# Fitting a helical minibinder to TusE

The starting design is an 84-residue minibinder that meets its target, the sulfurtransferase TusE, with three helices. Its structures are computed, and so is every verdict on whether a substitution helps, harms or maintains binding.

Target sequence: MLIFEGKEIETDTEGYLKESSQWSEPLAVVIAENEGISLSPEHWEVVRFVRDFYLEFNTSPAIRMLVKAMANKFGEEKGNSRYLYRLFPKGPAKQATKIAGLPKPVKCI

Starting binder: SWFEDWEELFRLVEEYEREALRLVAQSAEEDDDDDEEDVKEVVRTFFEIVRKEVRENAKKGNEEFKEEAIKRIRSFVSIWRDDN

Here is the predicted structure of the unmutated complex.
Amino acid sequence: MLIFEGKEIETDTEGYLKESSQWSEPLAVVIAENEGISLSPEHWEVVRFVRDFYLEFNTSPAIRMLVKAMANKFGEEKGNSRYLYRLFPKGPAKQATKIAGLPKPVKCI
Amino acid sequence: SWFEDWEELFRLVEEYEREALRLVAQSAEEDDDDDEEDVKEVVRTFFEIVRKEVRENAKKGNEEFKEEAIKRIRSFVSIWRDDN
């Protein structure tokens, strides 16, 4: 549960939104702050990429898939683990998915 | 012809799933973040969703979905290829 604009927004115990339809870019900023992240343009590029990925394939990417997909679209300069972990230190696939307001991967443990 | 056989589309989906899983295994990265089992689970989930959609669209006779399904599958598999 988190508070956004005076309203309670339901999340699971790890901070993933329960209702993806409640997502907005201002809400993403709050989620990122709870993750210790100040969203930069580079962060937004990844967050929006993950949302587009989900819209196309109906599933969230694992880290290796995110790396490959980012490299295909933006080049290896941005499609590598070093770049992504700099932006999302606790796990790029997990943090970007959470900030993007997308469902936790069902069997990602 | 393949359009008359929704069963042929199912077979093609299975072939692409096997190819995607093979490419994941072959694209072993020296990265610290190699989550091979997690990646395989994402692949299986994607193809499971596609198979459900194929069944639903076969019941409706939605021929346009066949082409969309193939395009989506090829796009997904291309993630794992080192193509430019």
């Amino acid at each position: 549960m988190l508070i956004f604009e005076g309203k309670e927004i339901e999340t699971d115990t790890e901070g993933y939104l329960k209702e993806s339809s409640q997502w907005s870019e201002p809400l993403a900023v709050v989620i990122a702050e709870n993750e210790g992240i100040s969203l930069s343009p580079e962060h937004w590029e990844v967050v929006r990429f993950v949302r587009d990925f989900y819209l196309e394939f109906n599933t969230s990417p694992a880290i290796r898939m995110l790396v490959k997909a980012m490299a295909n679209k933006f080049g290896e300069e941005k499609g590598n683990s070093r770049y992504l972990y700099r932006l999302f230190p606790k796990g790029p696939a997990k943090q970007a998915t959470k900030i993007a307001g997308l469902p936790k991967p069902v069997k990602c443990i | 012809s393949w359009f008359e056989d929704w069963e042929e589309l199912f077979r093609l989906v299975e072939e692409y799933e096997r190819e995607a899983l093979r490419l994941v295994a072959q694209s072993a990265e020296e990265d610290d973040d190699d989550d091979e089992e997690d990646v395989k689970e994402v692949v299986r989930t994607f193809f499971e969703i596609v198979r459900k959609e194929v069944r639903e669209n076969a019941k409706k006779g939605n021929e346009e979905f066949k082409e969309e399904a193939i395009k989506r599958i090829r796009s997904f598999v291309s993630i794992w290829r080192d193509d430019n």

On the binder's first helix, Val24 and Ser27 hydrogen-bond to target Arg64. The second helix sets Asp33 and Asp35 against target Ile63, Val42 against target Met65, and Phe46 against target Phe57. The third gathers Arg72, Ser75, Phe76 and Ile79 around that same Phe57, while binder Trp80 and Asp82, the latter in the tail, reach target Lys68.

Each variant is built on the running best and compared with it.

## The second and third helices

What happens with binder Arg72 to Ser, where the arginine rests against target Phe57?

Prediction: Binding is computed to be much weaker, and the starting design stays. The variant cannot be reliably placed on the target. Serine's shorter reach or poorer helix-forming tendency may be responsible.

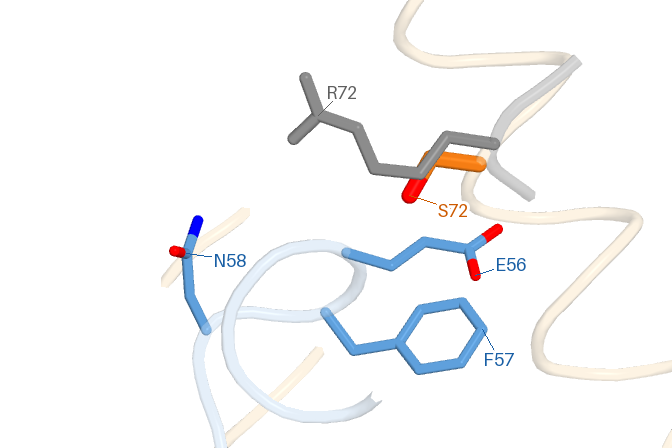
Binder Arg72 to Ser, with the old side chain gray, the new one orange, and target Glu56, Phe57 and Asn58 blue. The close-ups each come from a single predicted structure, whose polar contacts are dashed; the text follows the consensus of the predictions, so the two can differ.

How does the binder fare with Asp33 to Trp, Val39 to Ile and Ser75 to Val together? Asp33 touches target Ile63 and Tyr85 and hydrogen-bonds to target Ser81. Val39 grazes target Ala62, Arg64 and Met65, while Ser75 hydrogen-bonds to target Glu56 and touches target Phe57.

Prediction: The calculation strongly disfavors the trio, which is dropped. No dependable binding arrangement emerges. Losing polar contacts could matter, but no single substitution can be blamed.

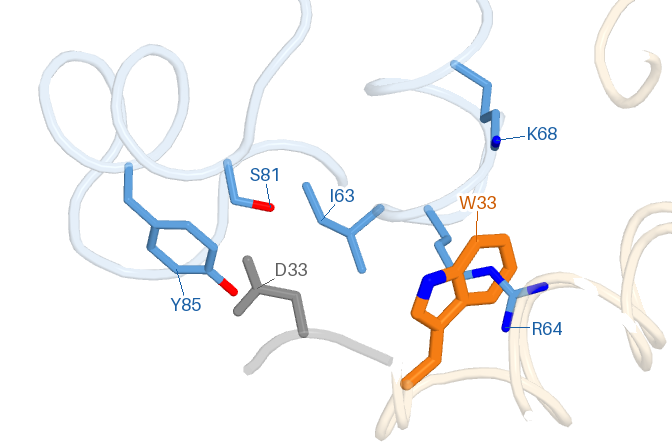
Binder Asp33 to Trp, overlaid on the earlier design's pose, near target Ile63, Ser81 and Tyr85.

What about binder Phe76 to Asn, replacing a ring that lies against target Phe57 and Met65?

Prediction: The predicted effect is strongly negative, so Phe76 stays. The binder's placement becomes uncertain, probably because a small polar amide cannot cover these two hydrophobic side chains as a ring does.

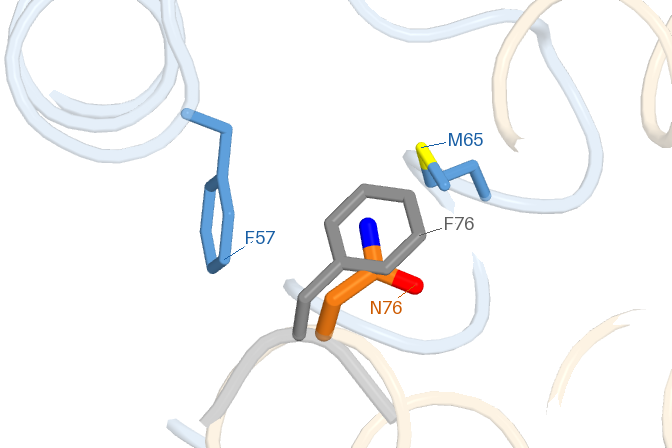
Binder Phe76 to Asn beside target Phe57 and Met65.

## Around target Arg64

Binder Val39 only brushes target Ala62, Arg64 and Met65. What does Val39 to Glu do?

Prediction: It is predicted to strengthen binding, and the variant becomes the running best. Glu39 settles against target Ala62 and Arg64 and hydrogen-bonds to the arginine's backbone, although binder Asp33 loses contact with target Ile63. The longer side chain likely helps by bringing a negatively charged hydrogen-bond acceptor to a positive region.

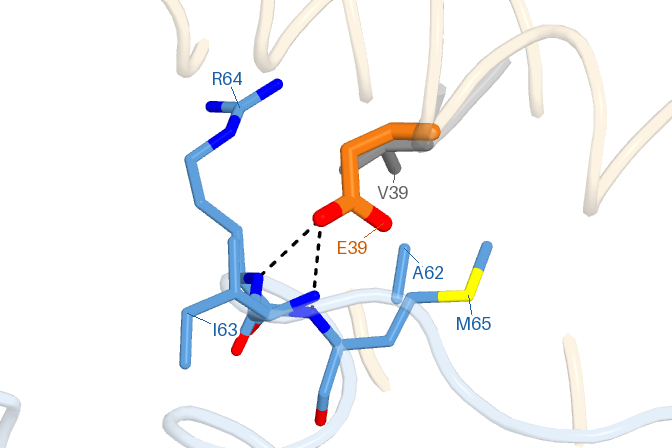
Binder Val39 to Glu among target Ala62, Ile63, Arg64 and Met65.

What follows from binder Asp35 to Ile, given that the aspartate now only skims target Ile63 and Arg64?

Prediction: Computed binding is about the same, and Asp35 is kept. Isoleucine does lean on target Arg64, but that contact may merely compensate for removing a negative charge near the arginine.

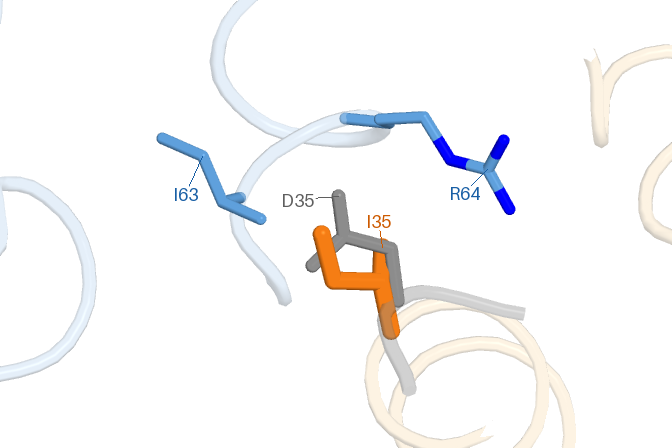
Binder Asp35 to Ile near target Ile63 and Arg64.

And binder Ala28 to Ser, at a loop position in faint contact with target Arg64?

Prediction: The calculation shows no real preference, so Ala28 remains. Serine's contact is just as faint, suggesting that its hydroxyl finds no useful partner.

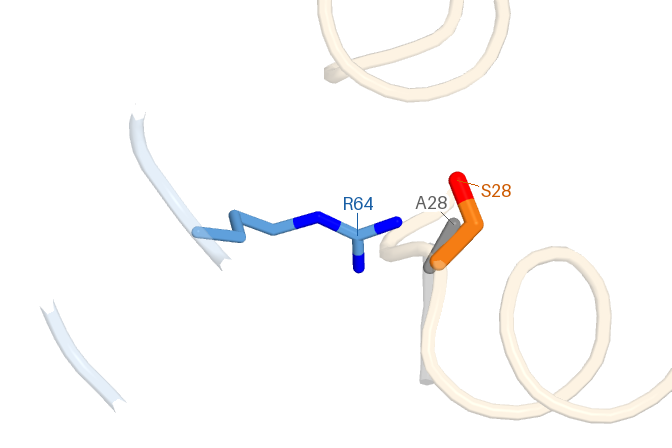
Binder Ala28 to Ser near target Arg64.

## Beside target Phe57 and Asn58

Binder Phe46 sits against target Phe57. How does Phe46 to Asn compare?

Prediction: It is far inferior by the score and is discarded. The complex has no well-defined arrangement, plausibly because asparagine cannot replace the contact between two aromatic rings.

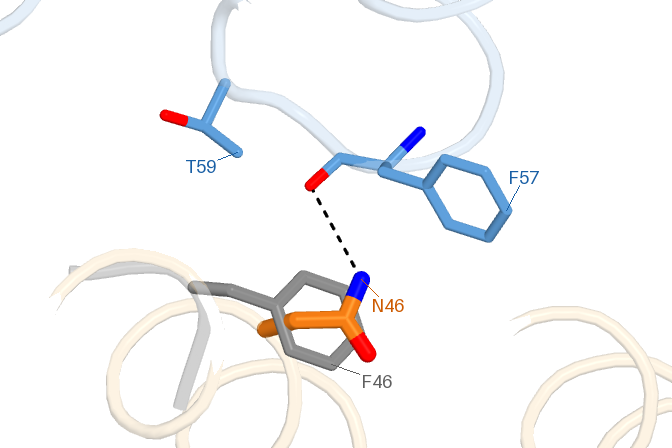
Binder Phe46 to Asn beside target Phe57 and Thr59.

What if that same partner of target Phe57 changes differently, with binder Phe46 to Tyr?

Prediction: Binding is again predicted to weaken sharply, and Phe46 stays. This variant also lacks a reliable placement. Since tyrosine adds only a hydroxyl, the site may be too tight or too nonpolar to accept one.

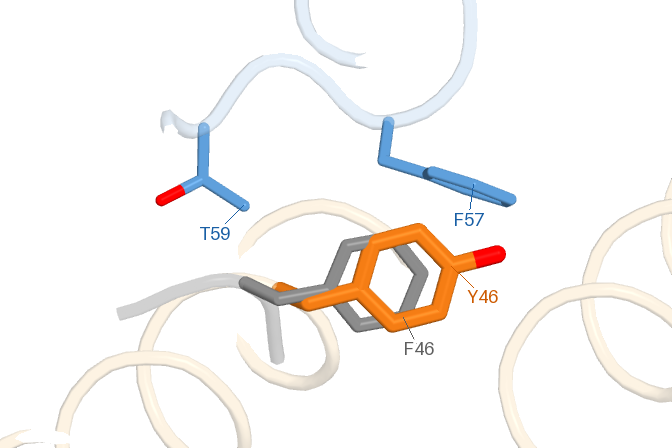
Binder Phe46 to Tyr beside target Phe57 and Thr59.

What comes of binder Glu53 to His, where the glutamate just reaches target Asn58?

Prediction: The predicted effect is neutral, and Glu53 is retained. Histidine is equally marginal to the interface. Binder Arg72 loses its contact with target Phe57 at no evident cost, so that contact alone probably does not explain the earlier Arg72 to Ser result.

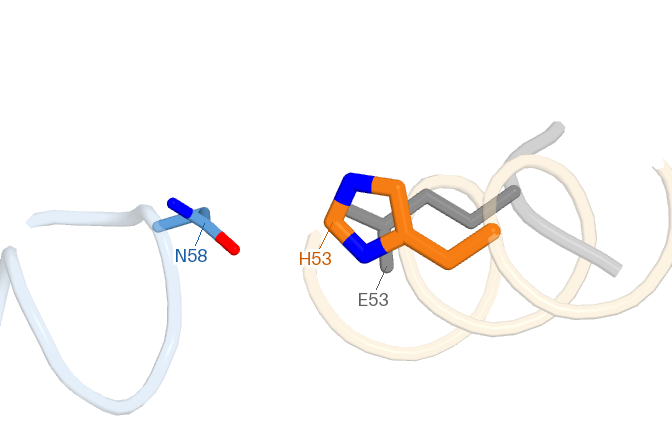
Binder Glu53 to His near target Asn58.

## Target Lys68 and the wider interface

Binder Trp80 spreads across target Arg64, Met65 and Lys68. What is the effect of Trp80 to Leu?

Prediction: The calculation favors leucine, which joins Glu39 in the running best. Leu80 keeps contact with target Met65 and forms a backbone hydrogen bond with target Lys68. Binder Glu39 now also touches target Met65, and binder Val42 reaches target Pro105. The smaller hydrophobic side chain may let the neighboring helix sit closer.

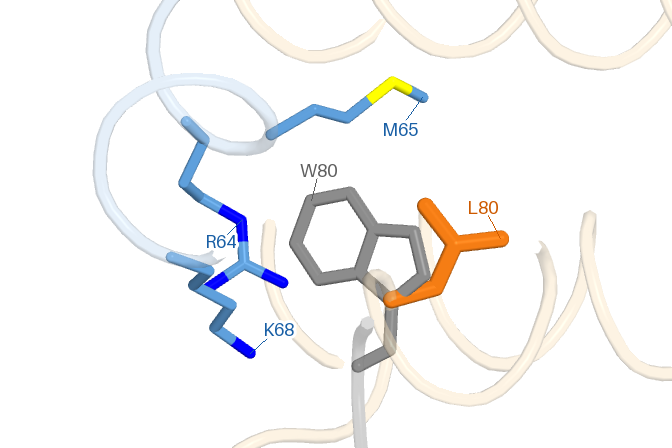
Binder Trp80 to Leu with target Arg64, Met65 and Lys68.

What about binder Asp34 to Glu, at a position without lasting target contact?

Prediction: Modelled binding hardly moves, so Asp34 stays. Glutamate preserves the charge and likewise finds no steady partner, which probably explains the tie.

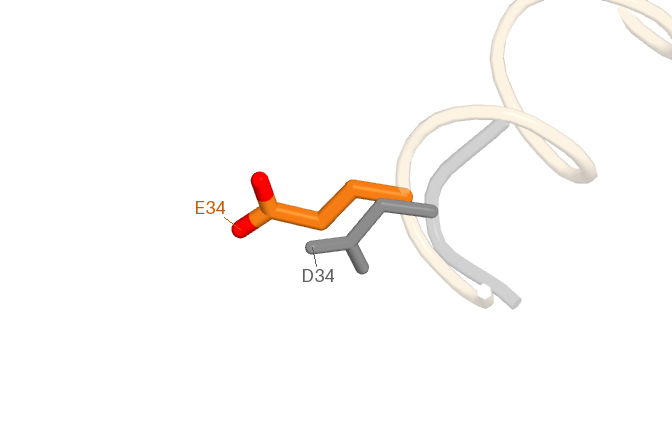
Binder Asp34 to Glu, with no target residue close enough to draw.

With Leu80 in place, how does binder Phe46 to Asn fare? The original ring still meets target Phe57.

Prediction: Once more the predicted effect is strongly negative, and Phe46 is kept. No trustworthy arrangement appears, suggesting that Leu80 does not relieve the need for this ring.

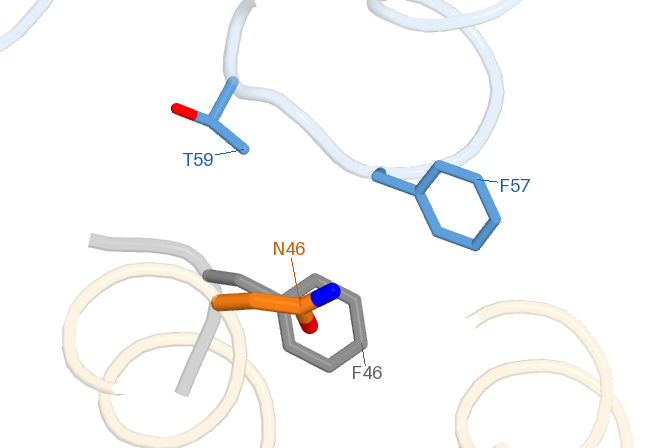
Binder Phe46 to Asn next to target Phe57 and Thr59.

What happens when the binder combines Ser27 to Asp, Glu41 to Met and Asp82 to Gly? At this stage Ser27 lightly touches target Arg64, Glu41 rests on target Lys107 and hydrogen-bonds to its backbone, and Asp82 grazes target Lys68.

Prediction: Predicted binding is stronger, and all three enter the running best. Asp27 makes a backbone hydrogen bond with target Arg64 and a salt bridge with target Lys68. Met41 lies against target Lys107 without the hydrogen bond, and Gly82 skims target Lys68 and Asn72.

Elsewhere, binder Glu39 gains a salt bridge to target Lys68, binder Asp35 meets target Arg64 and binder Arg72 meets target Glu56, while binder Val42 leaves target Pro105. Better charge pairing is a plausible reason for the gain, though the three contributions cannot be separated.

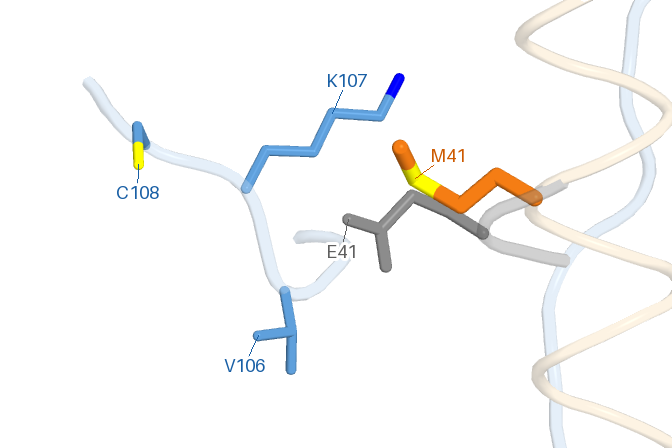
Binder Glu41 to Met alongside target Val106, Lys107 and Cys108.

## Across from target Glu56

Binder Ser75 hydrogen-bonds to target Glu56 and touches target Phe57. What does Ser75 to Arg bring?

Prediction: The designs are roughly level by the score, and Ser75 stays. Arginine contacts both target residues and forms a salt bridge with the glutamate. Restraining a long, flexible side chain may cost as much as the bridge returns.

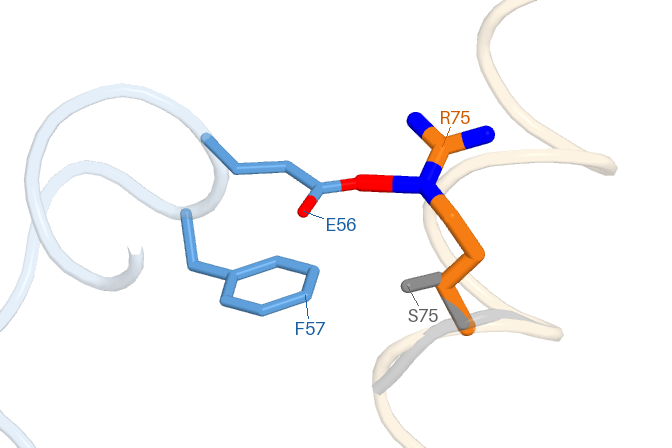
Binder Ser75 to Arg opposite target Glu56 and Phe57.

What if binder Ser75 to Arg comes with Phe3 to Asn and Asn84 to Gln? Ser75 has the same partners as before, Phe3 has no persistent target contact, and Asn84 shares a backbone hydrogen bond with target Asn72.

Prediction: Computed binding is essentially unchanged, and none is carried forward. Arg75 again bridges to target Glu56, Asn3 stays off the interface, and Gln84 keeps the hydrogen bond while nestling against target Asn72. The added contacts bring no apparent net benefit.

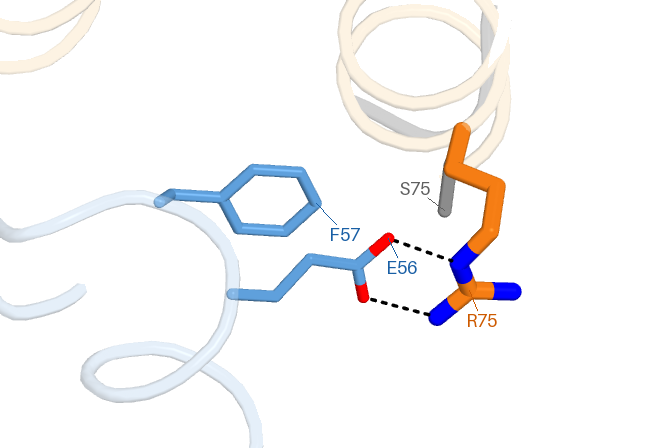
Binder Ser75 to Arg with target Glu56 and Phe57.

## From target Arg64 out to Glu56 and Asn72

Binder Glu39 now lies against target Arg64 and Met65, with salt bridges to target Arg64 and Lys68. What does Glu39 to Tyr do?

Prediction: It is predicted to weaken binding greatly, so Glu39 remains. Tyrosine touches target Ala62, Arg64 and Met65 but forms no salt bridges. Binder Val24 loses its hydrogen bond to target Arg64 and binder Arg72 leaves target Glu56, although binder Asn84 gains contact with target Asn72. With glutamate favored over both valine and tyrosine, negative charge seems more valuable here than bulk.

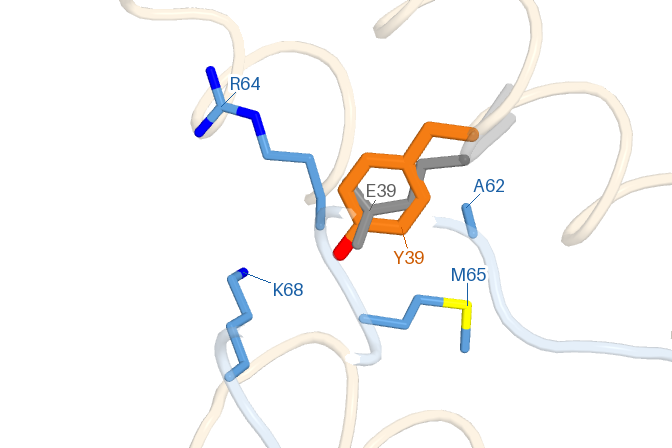
Binder Glu39 to Tyr among target Ala62, Arg64, Met65 and Lys68.

How do binder Arg72 to Lys, Ser75 to Gln and Asp83 to Asn work together? Arg72 and Ser75 each contact target Glu56 and Phe57, and Asp83 brushes target Asn72.

Prediction: The variant is inferior by the score and is set aside. Lys72 and Gln75 still touch target Phe57, but neither engages target Glu56. Asn83 remains peripheral, and binder Phe76 loses contact with target Phe53. Leaving the glutamate unpartnered may contribute, though no substitution is isolated here.

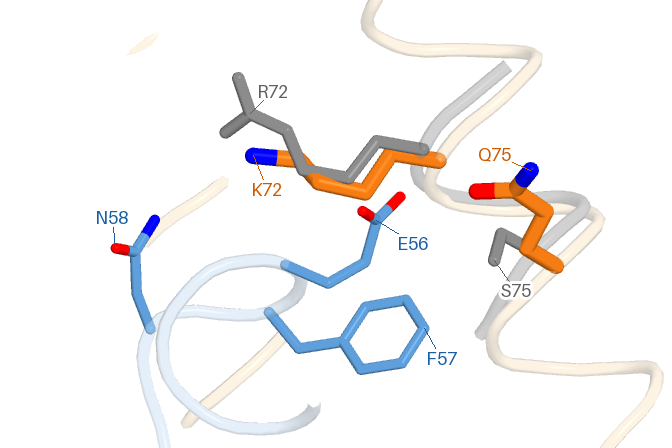
Binder Arg72 to Lys and Ser75 to Gln near target Glu56, Phe57 and Asn58.

What about binder Val43 to Phe, Gly82 to Asp and Asp83 to Ser? The existing contacts are all light: Val43 with target Met65, Gly82 with target Lys68 and Asn72, and Asp83 with target Asn72.

Prediction: The calculation heavily disfavors this set, and the running best stands. Phe43 presses on target Met65, Asp82 hydrogen-bonds to target Asn72, Ser83 meets target Lys68, and binder Phe76 reaches target Thr59. However, binder Leu80 loses its hold on target Met65 and Lys68, and binder Arg72 leaves target Glu56. The new ring might crowd out the leucine, or the altered tail might shift it.

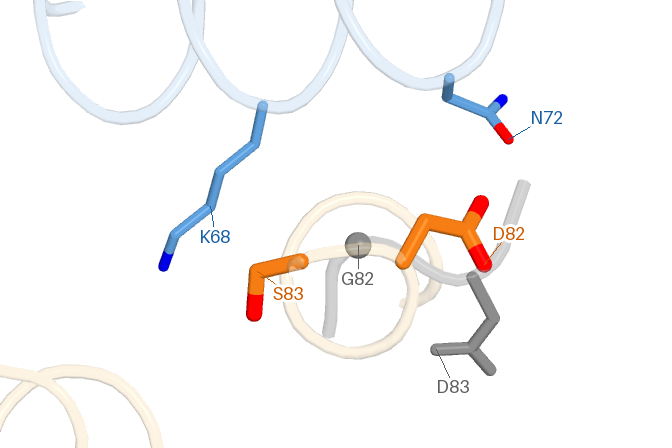
Binder Asp83 to Ser and Gly82 to Asp near target Lys68 and Asn72, with the old binder overlaid on the new pose.

What is the effect of binder Asp83 to Glu, where the aspartate grazes target Asn72?

Prediction: Modelled binding is much the same, and Asp83 is kept. Glu83 makes a backbone hydrogen bond with target Asn72, which may be worth little in a tail exposed to water.

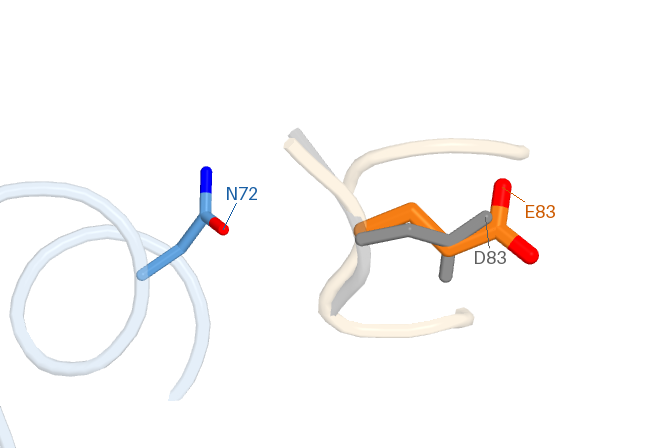
Binder Asp83 to Glu near target Asn72.

## The whole interface

The overall best design carries Ser27 to Asp, Val39 to Glu, Glu41 to Met, Trp80 to Leu and Asp82 to Gly. It is far superior to the start by the score, and its interface is predicted with confidence.

Final binder: SWFEDWEELFRLVEEYEREALRLVAQDAEEDDDDDEEDEKMVVRTFFEIVRKEVRENAKKGNEEFKEEAIKRIRSFVSILRGDN

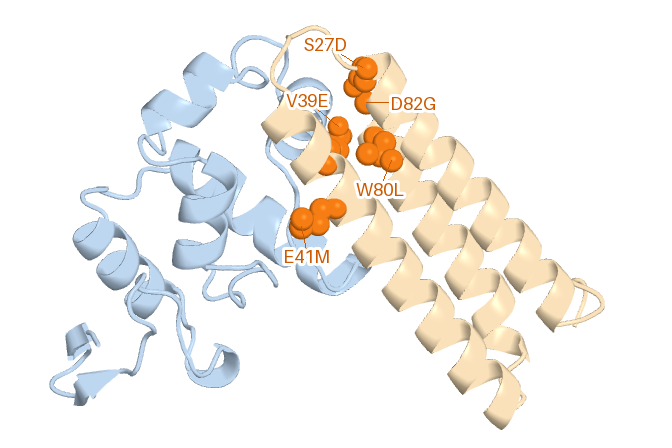
The final complex, with the target pale blue, the binder pale orange and side chains that differ from the start as orange spheres.

Against TusE, the predictions favor a hydrophobic center, with binder Val42, Phe46, Phe76, Ile79 and Leu80 covering target Phe53, Phe57 and Met65. Phenylalanine is preferred at binder positions 46 and 76, and leucine over tryptophan at 80.

Beside that center, they favor acidic side chains facing target Arg64 and Lys68. The clearest case is binder Glu39, while Asp27 is supported only as part of a combination. Opposite target Glu56, they favor keeping binder Arg72, with serine or arginine at 75. Single substitutions at binder positions 28, 34, 35, 53 and 83 make little computed difference.

The predictions argue against adding polar groups at binder positions 46 and 76, shortening Arg72 to serine, trading Glu39's charge for a ring, or gaining peripheral contacts at the expense of Leu80's place on target Met65.